# Editing a nanobody against rice cyclin-dependent kinases regulatory subunit 1

A loop arginine, held by backbone hydrogen bonds from the nanobody's CDR3, marked the modelled binding site on cyclin-dependent kinases regulatory subunit 1 from rice (Oryza). Nothing was assayed: all structures and effects on binding were predicted by a model.

Target: MGQIQYSEKYFDDTYEYRHVVLPPEVAKLLPKNRLLSENEWRAIGVQQSRGWVHYAIHRPEPHIMLFRRPLNFQQQQEAAAAAAAQMLPK

Starting nanobody: EVQLVESGGGQVETGGSLRLSCQASGSWSSILGMAWFRQRPGKEREFVATILVSGDYTTYGSSVKGRFTISRDNAKSTVYLQMNSLKPEDTAVYYCYALLPSSESWGQGTQVTVSS

Folding the sequences together gives this model.
């Protein structure tokens, strides 16, 4: 039984990226020609932290899922947590 | 089109067990995979477990691995979540989920409460 493989991250000026390689047993169940929501890609067994977006379909090797997330994602999460904490006294 | 109905939720003491059931009606044979998600109080909905159409591929969230087991019964169009060694942190609304080729379907949810 094959396992889902997760690449190291790579980056441009705006995003961090990762690709995920599906084994054949999982790949045959991948919905064709559409991007998956977080719930959908978790339902086929992909496990990664929040914020990753299935942003493109890799047509030459469709068993490889392409993900990206904003470079400042952790900063955005920290700012949201700080804002929520400041609202709690009320 | 698939409709999902959960059952088996309830209140149990820490260390106890529950088995959730999710019965699907409609196009069972078109389902690619069945999963459970949960939403704990004040938290975002999170992944619990999935079982794909073959039944040989299952995955679990890290917080439940080793304690929960997902299984399916094709004759009854039903997926189960056996929850053992329950903790107060497992208190949540548990949702059944079905992935189809061009859509997804959700159950209404069933409450699980684990008392200390």
């Amino acid at each position: 039984m094959g396992q889902i493989q997760y690449s190291e991250k790579y980056f441009d000026d705006t995003y961090e990226y990762r690709h995920v390689v599906l084994p054949p047993e999982v790949a045959k169940l991948l919905p064709k020609n559409r991007l998956l929501s977080e719930n959908e890609w978790r339902a086929i067994g992909v496990q990664q932290s929040r914020g990753w977006v299935h942003y493109a379909i890799h047509r030459p090797e469709p068993h490889i899922m392409l993900f990206r997330r904003p470079l400042n994602f952790q900063q955005q999460q920290e700012a949201a947590a700080a804002a929520a904490a400041q609202m709690l006294p009320k | 089109e698939v409709q999902l109905v959960e059952s088996g939720g309830g209140q149990v003491e820490t260390g106890g067990s529950l088995r959730l059931s999710c019965q699907a009606s409609g196009s069972w044979s078109s389902i690619l995979g069945m999963a459970w998600f949960r939403q704990r109080p004040g938290k975002e909905r999170e992944f619990v477990a999935t079982i794909l159409v073959s039944g040989d591929y299952t995955t679990y969230g890290s917080s439940v691995k080793g304690r929960f087991t997902i299984s399916r019964d094709n004759a009854k169009s039903t997926v189960y979540l056996q929850m053992n060694s329950l903790k107060p942190e497992d208190t949540a609304v548990y949702y059944c989920y079905a992935l189809l080729p061009s859509s997804e379907s959700w159950g209404q949810g069933t409450q699980v409460t684990v008392s200390s």

Numbering is sequential along each chain, with no antibody scheme. Besides that arginine, Arg34, the target offered a nonpolar patch formed by Val26, Leu29, Ala43 and Ile44, which faced CDR2. The binder's framework Glu44 made a salt bridge to target Arg50. Each step edited the best design so far, the incumbent.

## Step 1: L52F + T59Y + P101Q

Predicted affinity rose with L52F + T59Y + P101Q, and all three were kept. Binder Phe52 covered target Val26, Leu29 and Ile44, as leucine had. Tyr59 added target Ile4 to threonine's contact with Gly45. Gln101 retained the backbone bond to target Arg34, touched Pro31 and hydrogen-bonded to the Lys32 backbone. Longer side chains plausibly filled out the interface, though their shares were inseparable.

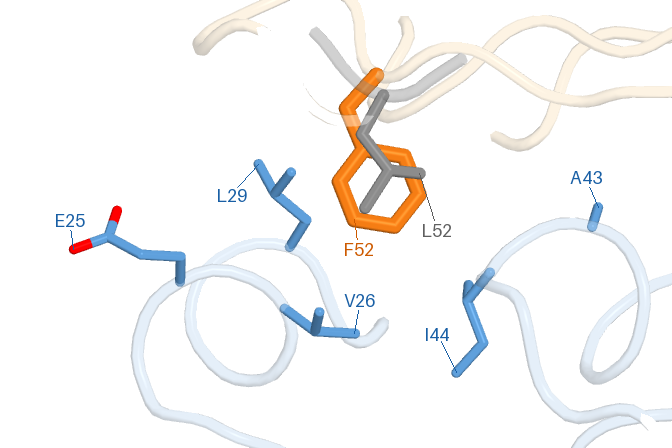
L52F beside target Val26, Leu29 and Ile44, with the old side chain gray, the new one orange and target residues blue. Dashes in these pictures mark polar contacts in a single prediction; only those that persist from model to model count as bonds in the text.

## Step 2: T50M + F52K + Y59S

T50M + F52K + Y59S gave a large predicted loss, with no reliable pose. Binder Thr50 had hydrogen-bonded to the backbone of target Ala43, which methionine's side chain could not do. Lysine would also bring charge to the nonpolar patch, and serine removed a packing ring.

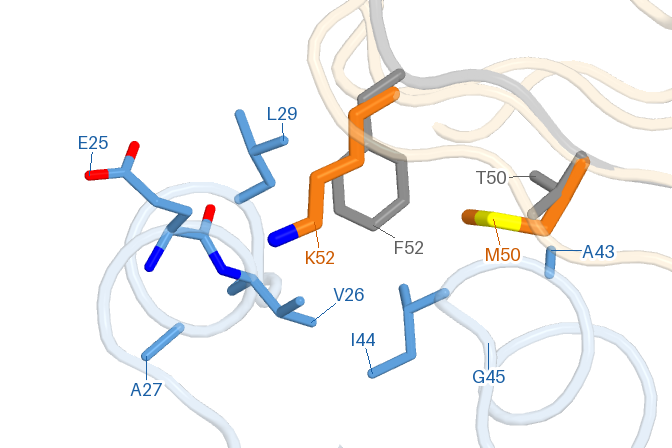
F52K and T50M, laid onto the earlier pose, near target Leu29, Ala43 and Ile44.

## Step 3: S54K + Y97F

S54K + Y97F boosted predicted binding and became the incumbent. Local contacts did not explain why: binder residue 54 still grazed target Leu29, and residue 97 still lay against Asn39, Glu40 and Ala43. Elsewhere, binder Phe37 and Phe47 reached target Ala43 and Tyr57 bonded to the Ile44 backbone, while Tyr60 lost its bond to Gln47.

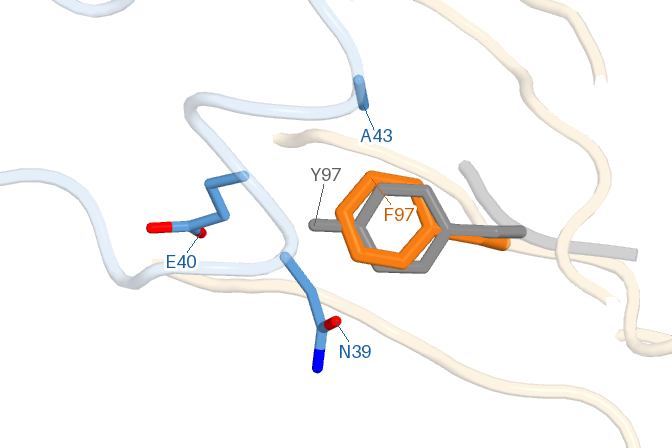
Y97F beside target Asn39, Glu40 and Ala43.

## Step 4: Y59T + Q101P

Y59T + Q101P likely disfavored complex formation strongly. Binder Tyr59 had by now packed against target Gly45 and Gln47 and hydrogen-bonded to the latter; threonine only brushed them. Proline kept the backbone bond to target Arg34 but lost Pro31 and Lys32. These reversions suggested that at least one of the longer residues mattered.

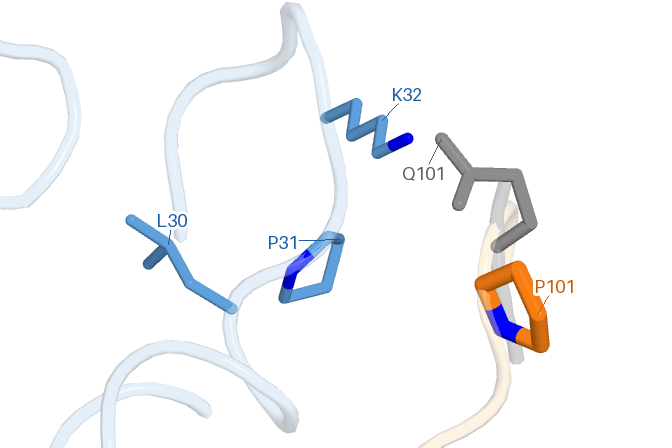
Q101P beside target Leu30, Pro31 and Lys32.

## Step 5: L32M + F97D + L99K

With L32M + F97D + L99K, modelled binding was far weaker and the pose uncertain. Binder Leu32 and Leu99 had rested on target Pro31. Aspartate at binder position 97 replaced a ring with negative charge beside target Glu40, a plausible source of repulsion.

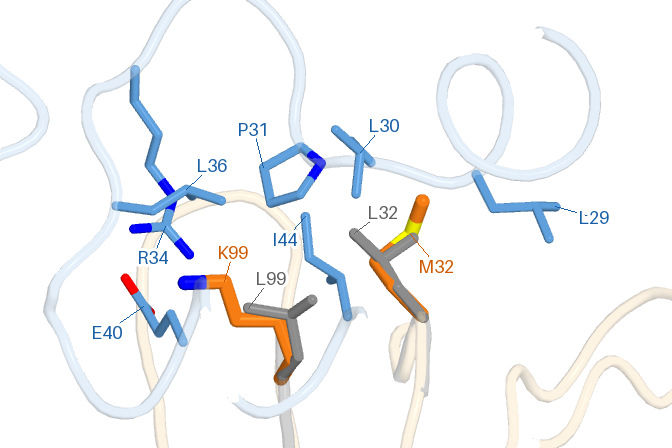
L99K and L32M, laid onto the earlier pose, near target Pro31 and Glu40.

## Step 6: T50A + F52T + S103R

The T50A + F52T + S103R variant's predicted affinity fell far below the incumbent's, and no dependable pose emerged. Alanine lacked the hydroxyl that had engaged target Ala43, and threonine offered Leu29 and Ile44 less surface. Binder Arg103 might also have repelled target Arg34.

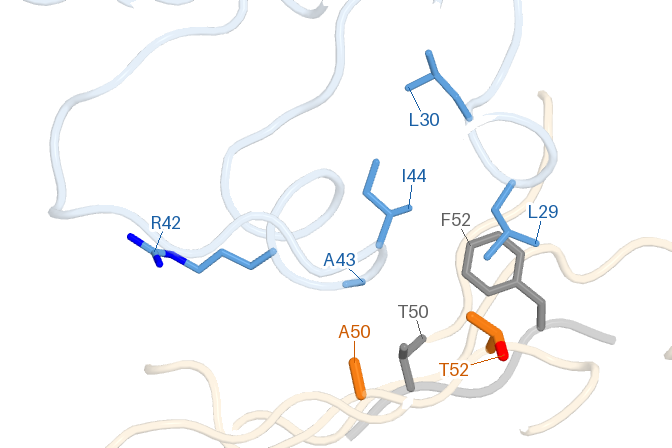
F52T and T50A near target Leu29, Ala43 and Ile44.

## Step 7: L32A + Y59R + L99F

For L32A + Y59R + L99F, the computed verdict was a large loss. The model could not place this binder with confidence. Shrinking one leucine and enlarging the other may have spoiled the fit around target Pro31, while arginine displaced the ring beside Gly45.

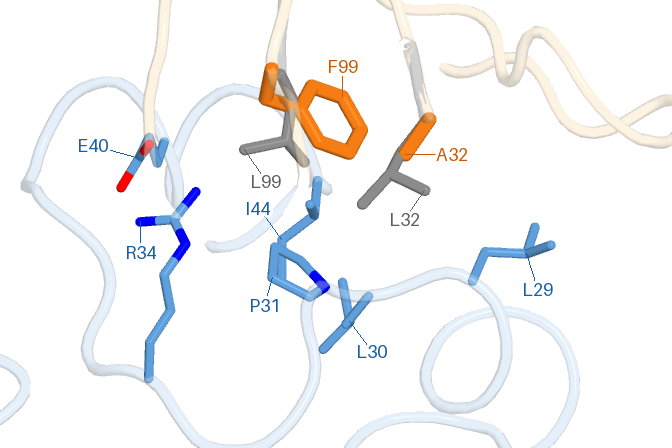
L99F and L32A, laid onto the earlier pose, near target Pro31 and Glu40.

## Step 8: F52L + F97Y

F52L + F97Y reduced predicted binding. Binder Leu52 touched target Leu29 and Ile44 and regained Val26, while Tyr97 kept phenylalanine's partners, so direct contacts gave no clear explanation. Binder Phe37 and Phe47 did lose target Ala43, hinting at a shift in seating.

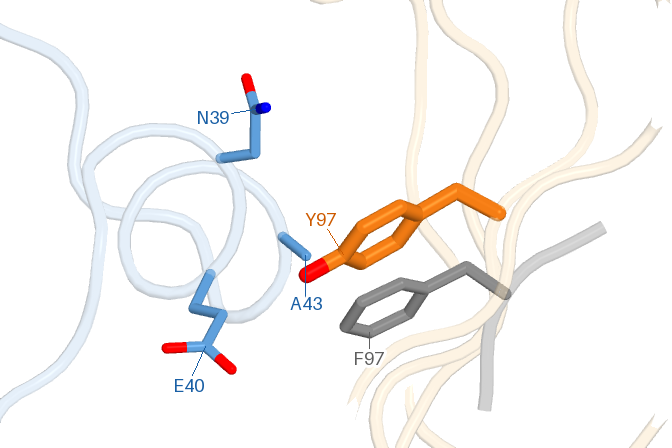
F97Y beside target Asn39, Glu40 and Ala43.

## Step 9: L99Y + L100D + S102E

L99Y + L100D + S102E was expected to hinder complex formation severely, and its pose was unresolved. Tyrosine may have been too bulky for leucine's place between target Pro31 and Glu40. Two acids near target Arg34, attractive in principle, did not rescue the combination.

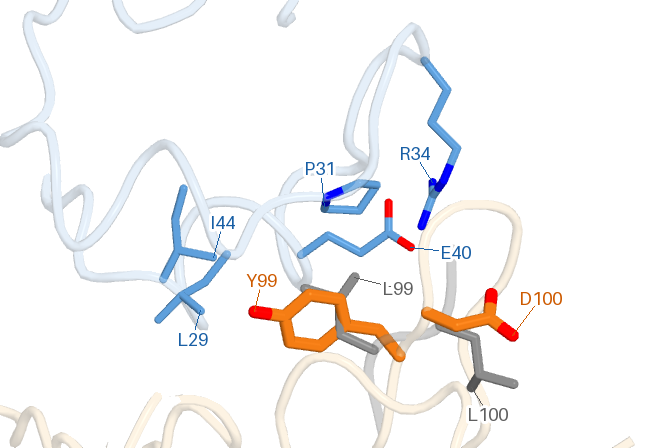
L99Y and L100D, laid onto the earlier pose, near target Pro31, Arg34 and Glu40.

## Step 10: L32Y + L99K + S103E

In the L32Y + L99K + S103E variant, predicted association was much weaker, without a trustworthy pose. Both leucines on target Pro31 were again replaced. Binder Lys99 could conceivably have paired with target Glu40, but leucine's nonpolar packing was perhaps worth more.

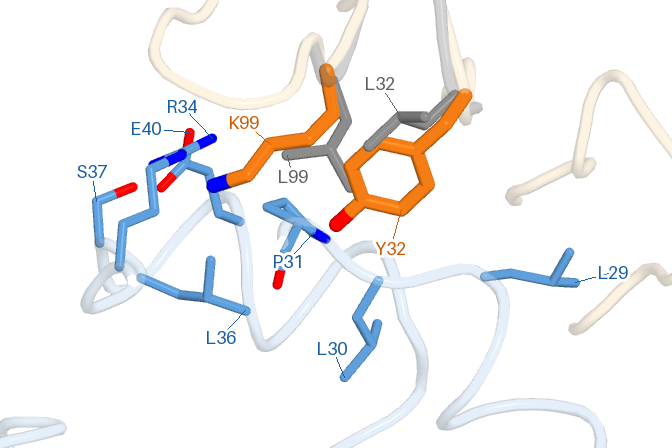
L99K and L32Y, laid onto the earlier pose, near target Pro31 and Glu40.

## Step 11: Y59S + Q101F

Y59S + Q101F lowered predicted affinity. Binder Phe101 spread across target Leu30, Pro31, Leu36 and Glu40 but gave up the hydrogen bond to Lys32, and Leu99 lost Pro31. Ser59 merely skimmed target Gly45 and Gln47. The added nonpolar contact apparently failed to repay these losses.

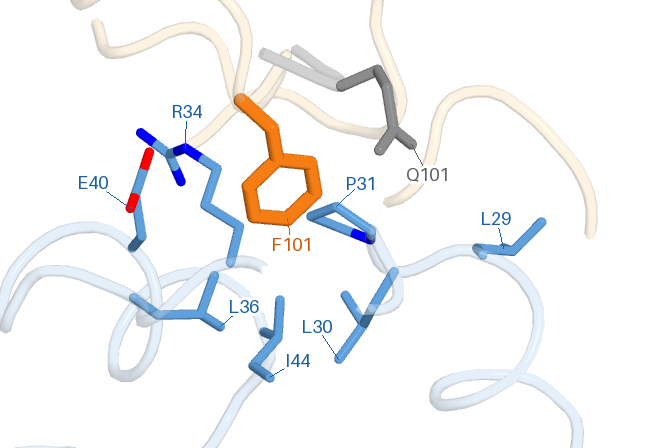
Q101F, with the old binder laid onto the new pose, near target Leu30, Pro31, Leu36 and Glu40.

## Step 12: T50D + Y59R + S103D

T50D + Y59R + S103D was a heavy loss in the model, which found no convincing pose. Binder Thr50 had sat against target Ala43, where a carboxylate would probably be costly to bury. The tyrosine ring beside target Gly45 was also gone.

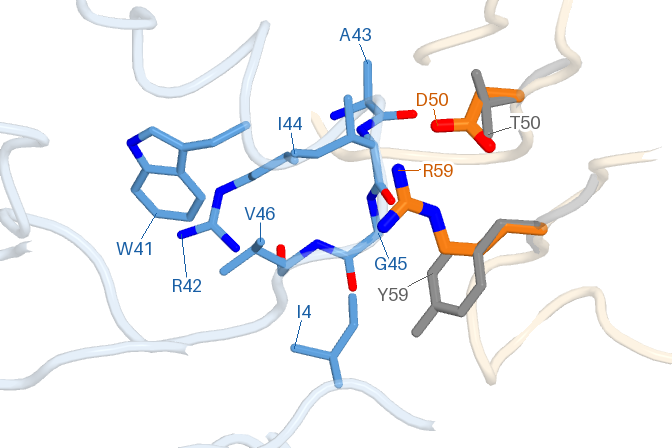
Y59R and T50D, laid onto the earlier pose, near target Ala43, Ile44 and Gly45.

## Step 13: L99V + S102T + S103L

L99V + S102T + S103L sharply reduced predicted binding. Binder Val99 still touched target Pro31 and Glu40, and Thr102 grazed Arg34 as serine had. Leu103, however, lost the backbone bond to target Arg34. That loss, or looser packing by the shorter valine, could have been responsible.

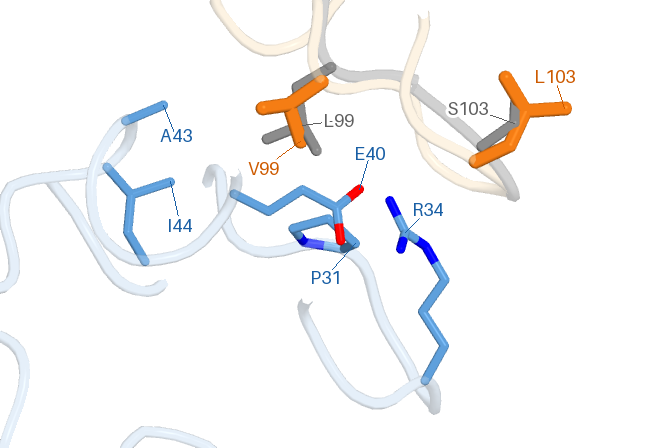
L99V and S103L near target Pro31, Arg34 and Glu40.

## Step 14: Y57D + Y59A + E104D

Y57D + Y59A + E104D likely worked strongly against the complex, leaving its pose in doubt. The binder lost two rings that had covered target Val26, Ile44, Gly45 and Gln47. Shortening binder Glu104 risked its hydrogen bond to target Ser37 while retaining negative charge near Glu40.

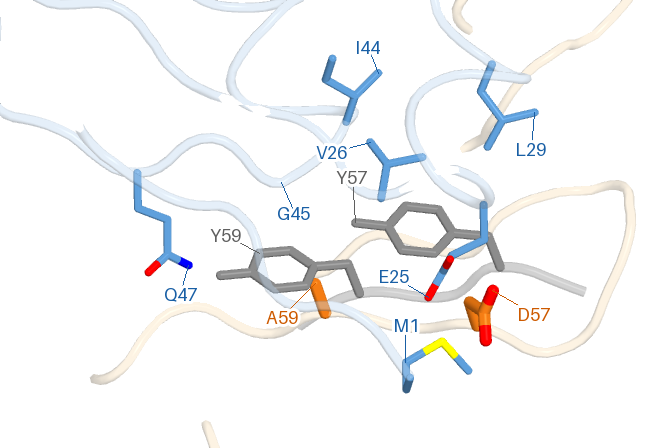
Y57D and Y59A near target Val26, Ile44, Gly45 and Gln47.

## Step 15: T50V + Y59L + Q101K

With T50V + Y59L + Q101K, computed binding was far weaker and no pose was secure. Valine and leucine lacked the hydroxyls that had bonded to target Ala43 and Gln47, and lysine brought positive charge near Lys32 and Arg34. Any of these could have contributed.

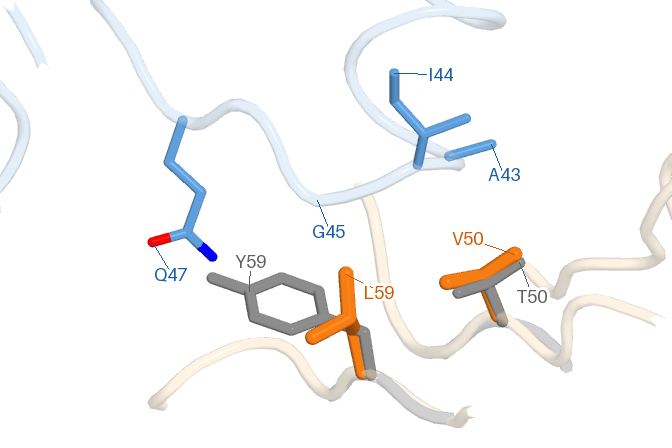
Y59L and T50V, laid onto the earlier pose, near target Ala43, Gly45 and Gln47.

## Step 16: G33A + F97Y + S102D

G33A + F97Y + S102D raised predicted affinity and became the incumbent. Binder Ala33 lightly touched target Ala43, where glycine had made no steady contact. Tyr97 kept the same partners, and Asp102 only grazed target Arg34, though their opposite charges may have helped. Binder Ala35, Phe47 and Phe52 gained target Ala43, Gln47 and Leu30, respectively, while Tyr59 left Gln47. Closer overall seating was a plausible cause, but no edit could be singled out.

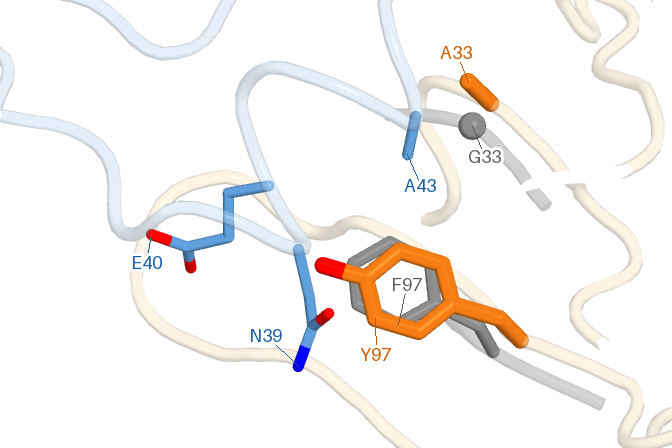
F97Y and G33A near target Asn39, Glu40 and Ala43.

## Step 17: T58I + Y59M + E104V

T58I + Y59M + E104V brought a large predicted loss and an unreliable pose. Binder Thr58 had made no steady contact, whereas Tyr59 had spanned target Ile4, Val26, Ile44 and Gly45. Losing that ring may have outweighed any relief from removing binder Glu104's charge near target Glu40.

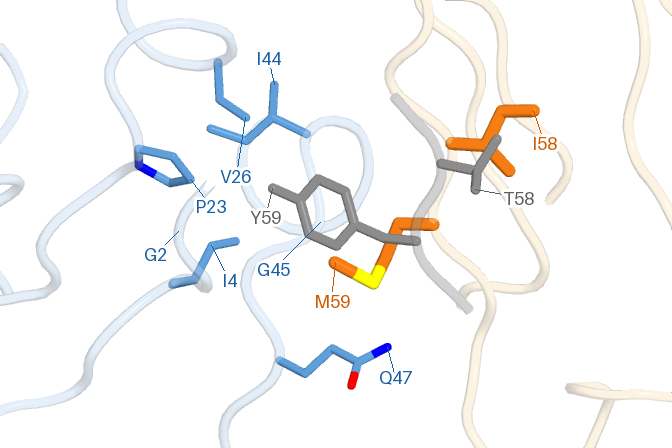
Y59M and T58I near target Ile4, Val26, Ile44 and Gly45.

## What the target asks of a binder

The best design came from step 16 and carried G33A + L52F + S54K + T59Y + P101Q + S102D. Its modelled interface was confident, and its predicted binding far exceeded that of the start.

Final nanobody: EVQLVESGGGQVETGGSLRLSCQASGSWSSILAMAWFRQRPGKEREFVATIFVKGDYTYYGSSVKGRFTISRDNAKSTVYLQMNSLKPEDTAVYYCYALLQDSESWGQGTQVTVSS

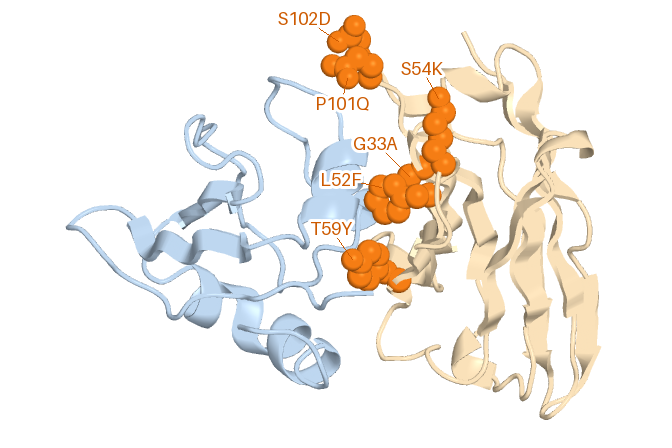
The final complex, with the target pale blue, the binder pale orange and side chains differing from the start as orange spheres.

Because edits always came in groups, the preferences at individual positions remain inferences. The predictions favored aromatic residues at binder positions 52, 57 and 59, covering the target surface around Val26, Leu29, Ile44 and Gly45. They favored Thr50, with its hydroxyl on the backbone of target Ala43, and either phenylalanine or tyrosine at 97, against target Asn39 and Glu40.

Around target Pro31, the preferred binder residues were leucines at 32 and 99 and glutamine at 101, which also bonded to the target's Lys32 backbone. CDR3 backbone bonds to target Arg34 and the framework salt bridge to Arg50 persisted, although the latter was never tested by an edit.

The predictions argued against removing the CDR2 rings, replacing Thr50, resizing Leu99 or putting charge at these packing positions. New charges appeared in improved designs only at binder positions 54 and 102, which lay at the edge of the interface.